# Fitting a minibinder to a helical face of cytochrome c

The surface covered by this 68-residue minibinder was a largely helical face of a gammaproteobacterial cytochrome c, where hydrophobic side chains and several glycines lay among charged and polar residues. All structures and binding outcomes here were computed, not measured.

Target sequence: MKTLTKTLAVSAVSLMVFSASAQVASSEKQAARATETRQAVFKLLGANMGPLGGMARGKVPFDAQLAEKHATRINQLSLMIGDYTALDTSKFKTNTEALDKVWTDRASFEKHINDLTDASANLMKVAASGNEGEIKKAIGGVGKTCGGCHDNFKKD

Starting binder: GKFTREDLEDLLDEFGVTSERDRKFFIELYELMKQYELPDDEFLRDIMRWMIFMMIAIMGIDVKKKKK

Modelled complex:
Amino acid sequence: MKTLTKTLAVSAVSLMVFSASAQVASSEKQAARATETRQAVFKLLGANMGPLGGMARGKVPFDAQLAEKHATRINQLSLMIGDYTALDTSKFKTNTEALDKVWTDRASFEKHINDLTDASANLMKVAASGNEGEIKKAIGGVGKTCGGCHDNFKKD
Amino acid sequence: GKFTREDLEDLLDEFGVTSERDRKFFIELYELMKQYELPDDEFLRDIMRWMIFMMIAIMGIDVKKKKK
Repeated sequence: MKTLTKTLAVSAVSLMVFSASAQVASSEKQAARATETRQAVFKLLGANMGPLGGMARGKVPFDAQLAEKHATRINQLSLMIGDYTALDTSKFKTNTEALDKVWTDRASFEKHINDLTDASANLMKVAASGNEGEIKKAIGGVGKTCGGCHDNFKKD
Repeated sequence: GKFTREDLEDLLDEFGVTSERDRKFFIELYELMKQYELPDDEFLRDIMRWMIFMMIAIMGIDVKKKKK
């Protein structure tokens, strides 16, 4: 007799994330764990951007299906950034005055995420066409999304 | 032009990232991207700049305020 019941409801999916307001970390351990998760997302972004750059520069054999796969992963990872950055961990750092002008604008941060989401979605669409020239151009578009954020930053 | 590890360390100084732990993270990320034979040019520089910017903004990485 099997008593395999749906015990899935436990998920505490209650997602203790109160998204209506900024969530602030309440302990150093909570802040450190959130930091580690964010680092993992960014490592995965890098792991998928590298091969695209290699194809665009002729360092890695071009492959349209691999370009589409990497673009899809980057798109999904960019969509995850918002979830994993909802917790405000700044209370446990000493950089309260560092670059305040640049770091206090959540809308600008989200714009950079959305631009990456859009550029990777375009690369997915273009990669499905199989056109090497257009795919390499779209890879350049992803790179330009990354380069555009520094203007708020560099004064010299 | 090539974007070298020394250029990355200069970029980290520009952002004011002084913690050995935080700098190690970005160096490891740079090395991860190079393992996929990404050319050391402006593509890599722009990605690393973006990642430093985003990680400082969202992770509360300690940075030194630049002197005016």

Every substitution was made in the binder. Each mutant was built from, and compared with, the best design so far, called the reference.

## 1. Phe53Trp and Met59Trp

In binder helix 3, Phe53 rested against target Val102, Cys149 and Phe153, and Met59 against target Arg38. The mutant scored below the reference. The model could not place it reliably; perhaps one or both tryptophans were too bulky.

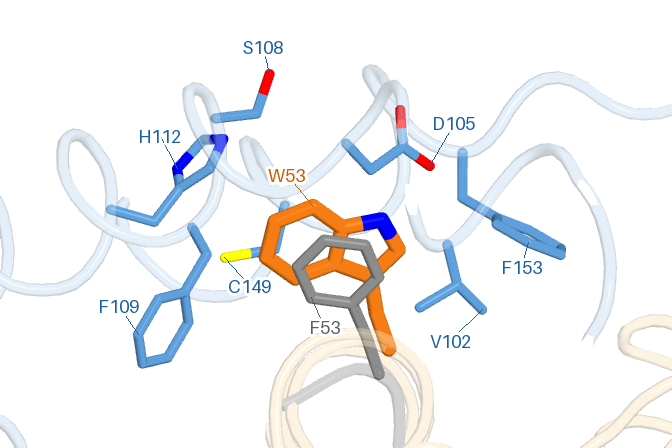
Phe53Trp near target Val102, Cys149 and Phe153, with the old side chain gray, the new one orange and target residues blue. Dashes in these pictures mark polar contacts in a single prediction; some don't hold up in repeat predictions, and the text doesn't count them.

## 2. Glu42Gln and Ala57Ile

Also in helix 3, Glu42 formed a salt bridge with target Arg57, while Ala57 touched target Phe109. Together, the substitutions were predicted to diminish binding. No dependable pose emerged. Neutral glutamine could not have kept the salt bridge, a plausible cost, though the two effects were not separated.

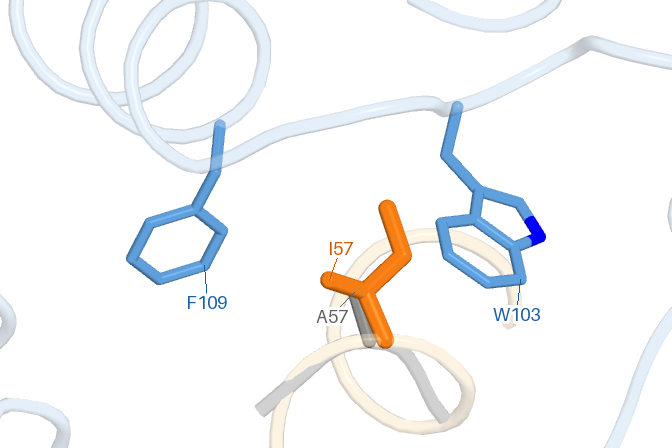
Ala57Ile beside target Trp103 and Phe109.

## 3. Met51Phe and Phe53Ser

Binder Met51 lay on target Phe42 and Leu45, and binder Phe53 on target Val102, Cys149 and Phe153. This mutant scored about level with the reference and was not kept. Phe51 added target Gly46, Ser53 had no lasting partner, and binder Met59 left target Arg38. Gains and losses in packing may have cancelled.

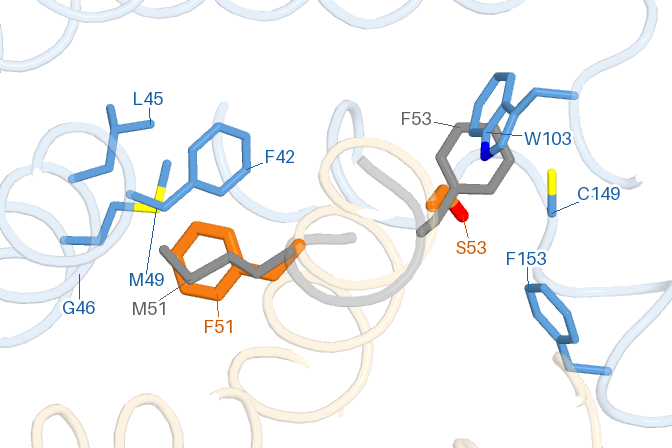
Met51Phe and Phe53Ser with target Phe42, Leu45, Gly46, Cys149 and Phe153.

## 4. Gly60Thr

Gly60, in the loop after binder helix 3, only grazed target Thr89, Lys93 and Asn95. With threonine there, the design was far less likely to bind, by the model, and its placement was uncertain. Such faint contacts hardly explained the drop. Glycine allows backbone angles that beta-branched threonine resists, and the helix exit may have needed them.

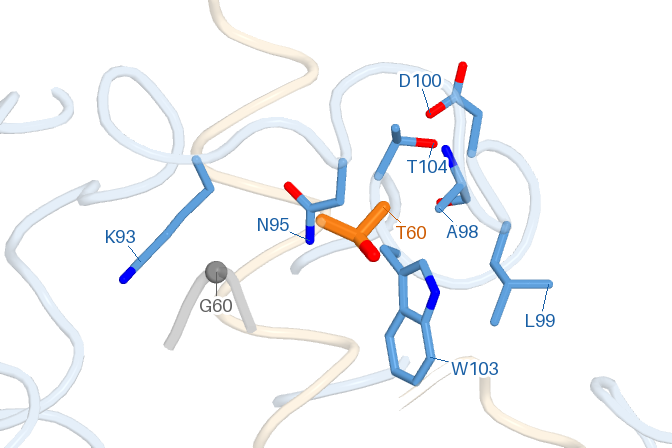
Gly60Thr, overlaid on the reference pose, near target Lys93, Asn95 and Ala98.

## 5. Phe15Met, Arg49His and Ala57Tyr

Phe15 in binder helix 1 contacted target Phe153, while Arg49 and Ala57 in helix 3 met target His150 and Phe109, respectively. The combination scored far below the reference. It had no trustworthy pose, so both a lost aromatic contact at position 15 and crowding by tyrosine remained conjectures.

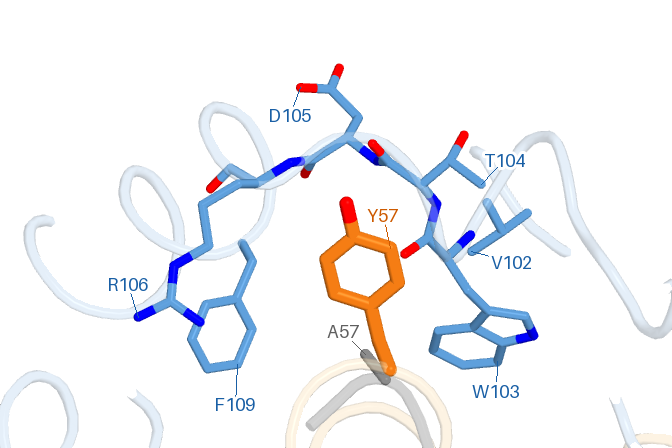
Ala57Tyr, overlaid on the reference pose, near target Val102, Trp103 and Phe109.

## 6. Ile58Ala and Val63Ile

Near the end of binder helix 3, Ile58 pressed against target Arg38, Thr85 and Phe109, its backbone hydrogen-bonded to that arginine. Binder loop residue Val63 brushed target Asn95 and Ala98. The pair was predicted to boost binding, and the mutant became the reference.

Ala58 retained target Thr85 and Phe109, while Ile63 made no stable contact. The binder shifted, bringing its Phe15 to target Val102 and its Ile56 to target Ala98 but giving up contacts with target Arg38, Phe42 and Phe153. A smaller residue 58 may have let the helix settle better.

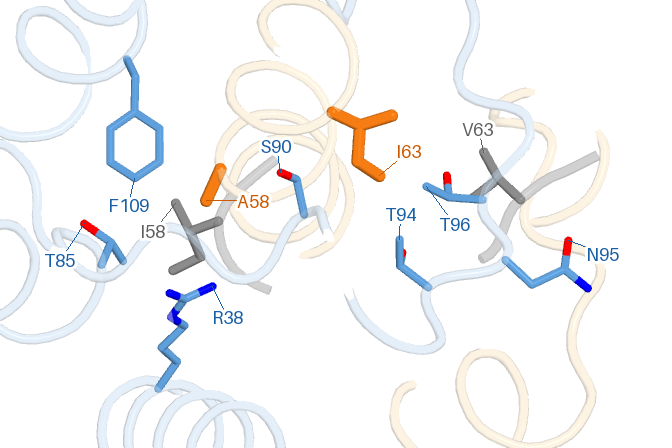
Ile58Ala and Val63Ile with target Arg38, Thr85, Asn95 and Phe109.

## 7. Phe53Met and Ala58Thr

Binder Phe53 now touched target Val102 and Cys149, and Ala58 sat on target Thr85 and Phe109. By the model, this mutant was less likely to bind. In a shifted pose, Met53 traded target Cys149 for Trp103, and Thr58 regained the backbone hydrogen bond to target Arg38. That bond apparently did not offset the lost ring or the added branching.

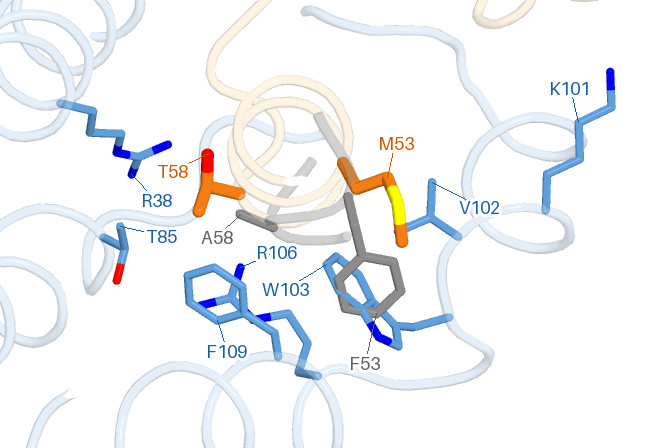
Phe53Met and Ala58Thr with target Arg38, Thr85, Val102, Trp103 and Phe109.

## 8. Glu14Asp and Ala58Ile

Glu14 in binder helix 1 skimmed target Leu99 and Phe153; Ala58 still faced target Thr85 and Phe109. The mutant scored below the reference. Ile58 recovered its hold on target Arg38 and added Phe42, but the binder moved, losing contacts with target Val102 and His112. As in mutant 6, the smaller residue seemed preferable, although neither comparison isolated it.

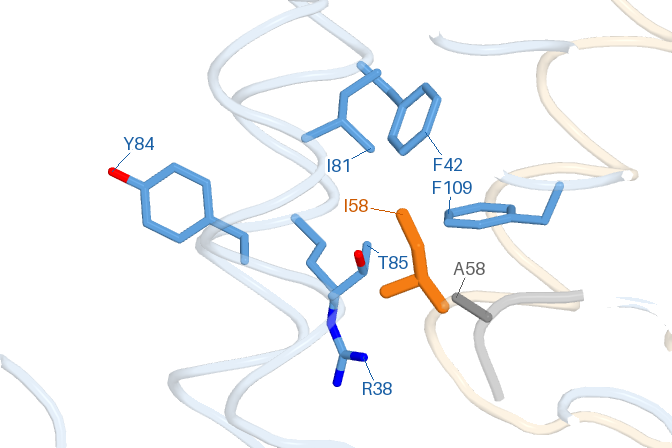
Ala58Ile among target Arg38, Phe42, Thr85 and Phe109.

## 9. Pro39Ser and Phe53Tyr

Pro39, in the loop before binder helix 3, covered target Gly53, Gly54, Arg57 and Lys59. Binder Phe53 lay against target Val102 and Cys149. This mutant scored above the reference, and both substitutions were carried forward.

Tyr53 hydrogen-bonded to target Ser108 and packed against His112, Cys149 and Phe153. Ser39 had no persistent partner, but nearby binder Tyr36 and Glu37 reached target Val60 and Lys59. A hydroxyl anchoring the aromatic ring was a likely benefit, though the altered loop may also have helped.

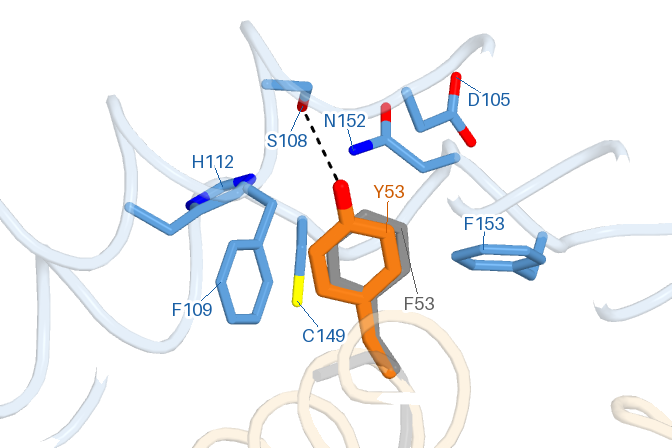
Phe53Tyr with target Ser108, His112, Cys149 and Phe153.

## 10. Leu32Ile, Tyr36Gln and Trp50Met

In binder helix 2, Leu32 touched target Ala47, and Tyr36 lay over target Gly50, Pro51 and Val60. Trp50 in helix 3 spanned target Phe42, Leu45, Leu116, Cys146 and Cys149. These substitutions were predicted to diminish binding greatly, and no reliable complex resulted. Methionine probably could not fill the tryptophan's broad hydrophobic pocket, but the other changes could have shared the blame.

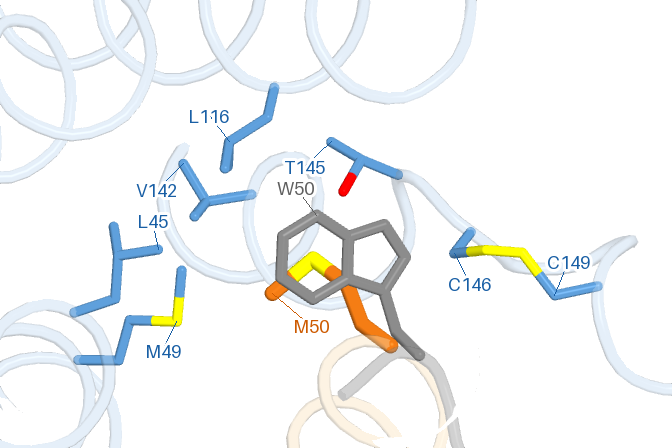
Trp50Met among target Leu45, Leu116, Cys146 and Cys149.

## 11. Glu14Met, Ile47Val and Met55Ala

Binder Glu14 lightly touched target Phe153, Lys154 and Lys155. In helix 3, Ile47 met target Met49 and Cys146, and Met55 met target Arg38, Gln39 and Phe42. The model rated the mutant more likely to bind, making it the new reference.

Met14 had no steady contact, Val47 kept both partners, and Ala55 kept only target Phe42. As the pose moved, binder Leu29, Met33 and Trp50 gained target Lys43, Gly50 and Ile81, respectively. Trimming helix 3 may have allowed closer seating.

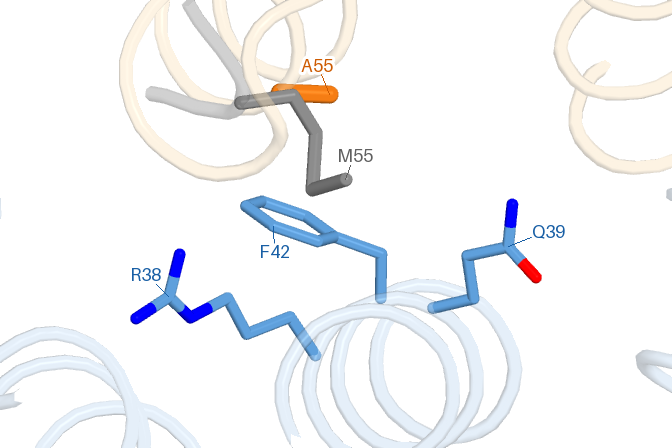
Met55Ala beside target Arg38, Gln39 and Phe42.

## 12. Phe25Leu and Ala58Gly

Phe25 in binder helix 2 leaned on target Gln39 and Lys43. Ala58 now touched target Phe42 and hydrogen-bonded through its backbone to target Arg38. The mutant scored far below the reference.

Leu25 kept the same partners, but Gly58 made only glancing contacts, and binder Trp50 lost target Ile81. Glycine may have removed useful packing and loosened the helix end, while leucine offered less surface than a ring.

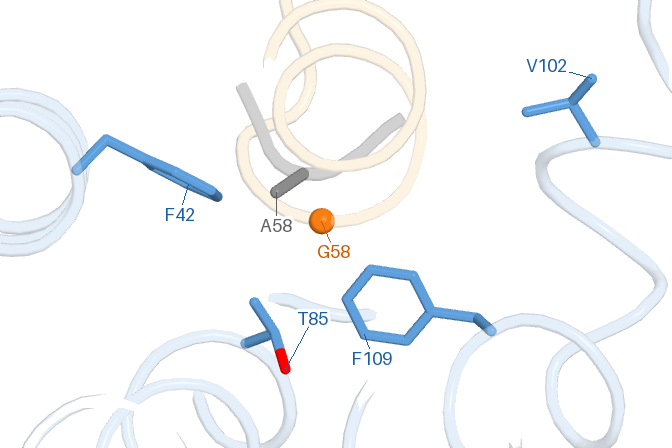
Ala58Gly near target Phe42, Thr85 and Phe109.

## 13. Met33Gln

Met33 in binder helix 2 lay across target Gly46 and Gly50. This substitution alone was predicted to diminish binding sharply. The pose shifted, and Gln33 hydrogen-bonded to both glycine backbones but packed only against Gly46. The flat patch probably suited a nonpolar cover: burying an amide costs its bonds to water, which new hydrogen bonds need not repay.

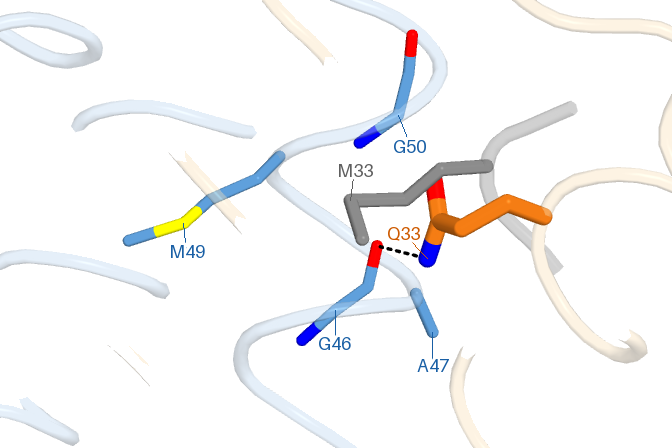
Met33Gln over target Gly46, Ala47, Met49 and Gly50.

## 14. Met33Gln, Glu37Met and Arg49Tyr

Binder Met33 covered the same glycines, loop residue Glu37 touched target Lys59, and Arg49 packed and hydrogen-bonded with target His150. By the model, the mutant was much less likely to bind. Gln33 held only target Gly46, Met37 moved onto target Gly50 and Gly53, and Tyr49 touched His150 without the hydrogen bond. Given mutant 13, the glutamine could have accounted for the loss.

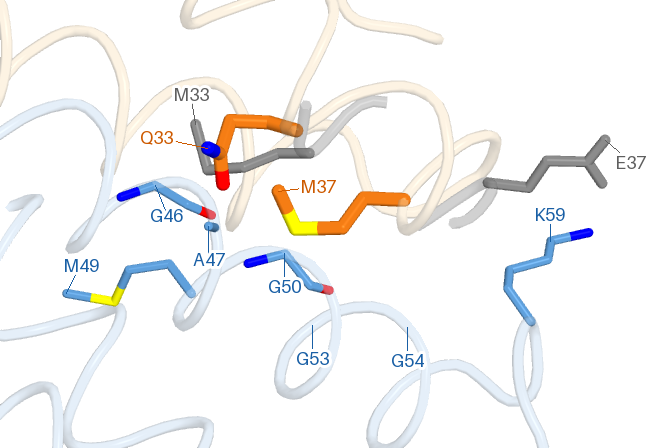
Met33Gln and Glu37Met with target Gly46, Gly50, Gly53 and Lys59.

## 15. Arg21Ala, Asp46Ile and Met59Phe

Arg21 in binder helix 2 had no regular partner. In helix 3, Asp46 sat on target Cys146 and Gly147, and Met59 on target Thr35, Arg38 and Gln39. This mutant scored far below the reference and lacked a credible pose. A rigid ring or branched side chain might have fitted poorly, but the cause stayed unresolved.

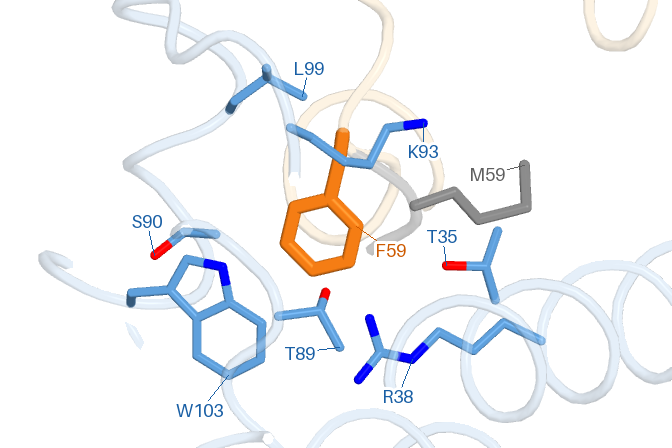
Met59Phe, overlaid on the reference pose, near target Thr35 and Arg38.

## 16. Arg21Glu and Phe43Lys

Binder Arg21 made no consistent contact, whereas Phe43 in helix 3 nestled among target Met49, Gly53, Ile139 and Gly143. The pair was predicted to diminish binding severely. The model found no convincing placement, plausibly because lysine brought a charge into a nonpolar site.

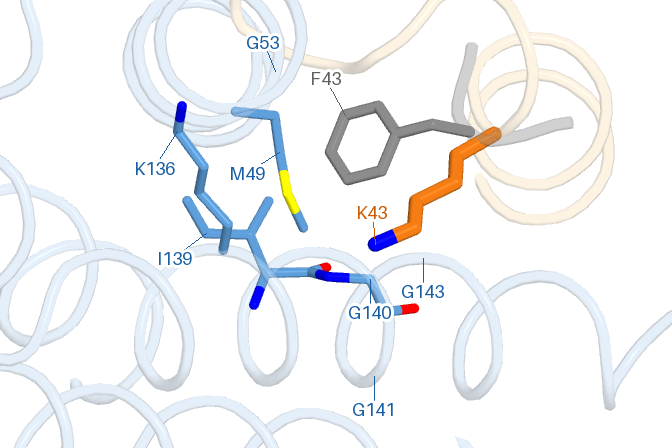
Phe43Lys, overlaid on the reference pose, near target Met49, Gly53, Ile139 and Gly143.

## 17. Lys24Val, Val47Tyr and Ile61Leu

Lys24 in binder helix 2 lacked a steady partner, Val47 fitted against target Met49 and Cys146, and loop residue Ile61 grazed target Leu99. The model judged this mutant far less likely to bind. Its pose was uncertain, but tyrosine may have overfilled a space that had accepted isoleucine and valine.

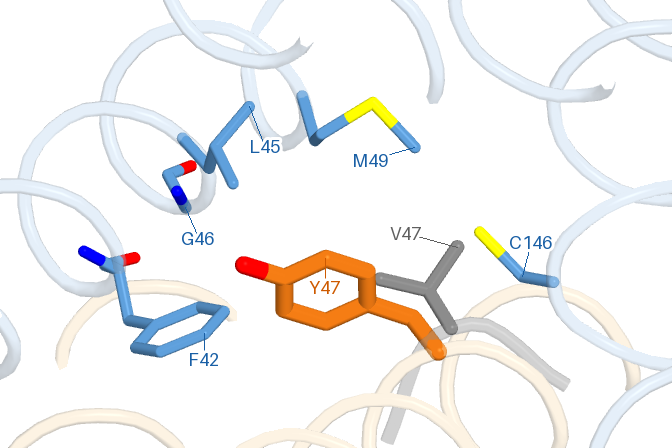
Val47Tyr with target Leu45, Met49 and Cys146.

## 18. Ala57Ile

Binder Ala57 now contacted target Val102 and Phe109. The mutant scored above the reference and replaced it. Ile57 kept only Phe109, and binder Phe43 lost target Ile139, so the contacts did not explain the gain; isoleucine perhaps buried more nonpolar surface. The same substitution had appeared in mutant 2, where Glu42Gln or the earlier interface may have masked its value.

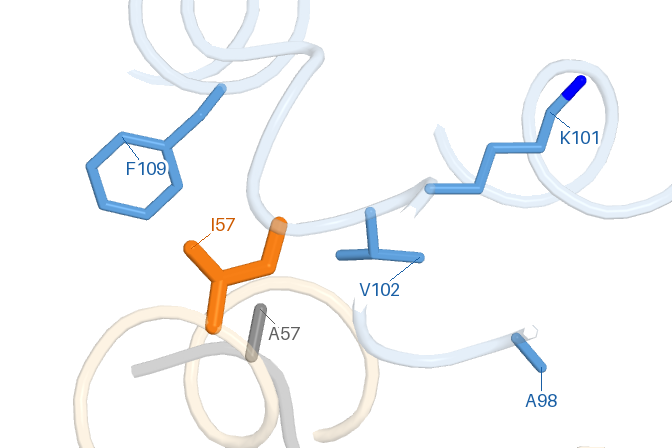
Ala57Ile near target Ala98, Val102 and Phe109.

## What this target wanted from a binder

Mutant 18 was the best design, scoring far above the start with a confidently predicted interface. It carried Glu14Met, Pro39Ser, Ile47Val, Phe53Tyr, Met55Ala, Ala57Ile, Ile58Ala and Val63Ile.

Final binder: GKFTREDLEDLLDMFGVTSERDRKFFIELYELMKQYELSDDEFLRDVMRWMIYMAIIAMGIDIKKKKK

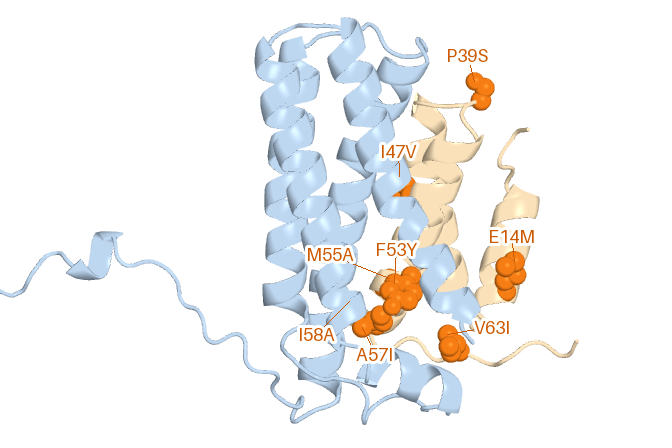
The final complex, with the target pale blue, the binder pale orange and side chains that differ from the start as orange spheres.

The predictions favored a mostly hydrophobic helix 3 with aromatic anchors: Trp50 in the pocket around target Leu45 and Leu116, Phe43 against target Met49, and Tyr53 bonded to target Ser108. Binder Met51 and Met54 packed around target Phe42, and Ile57 met target Phe109. Smaller side chains were favored at Val47, Ala55 and Ala58, although each was tested only alongside other substitutions.

On helix 2, the model preferred nonpolar Met33 over the target's glycines, flanked by Phe25 and Tyr36. At the edges, binder Glu28 and Asp40 formed salt bridges with target Lys43 and Arg57.

The predictions argued most directly against glutamine at binder position 33 and threonine in place of Gly60. Combined mutants also suggested avoiding a charge at 43, a large ring at 47, a smaller residue at 50, and either glycine or beta-branching at 58.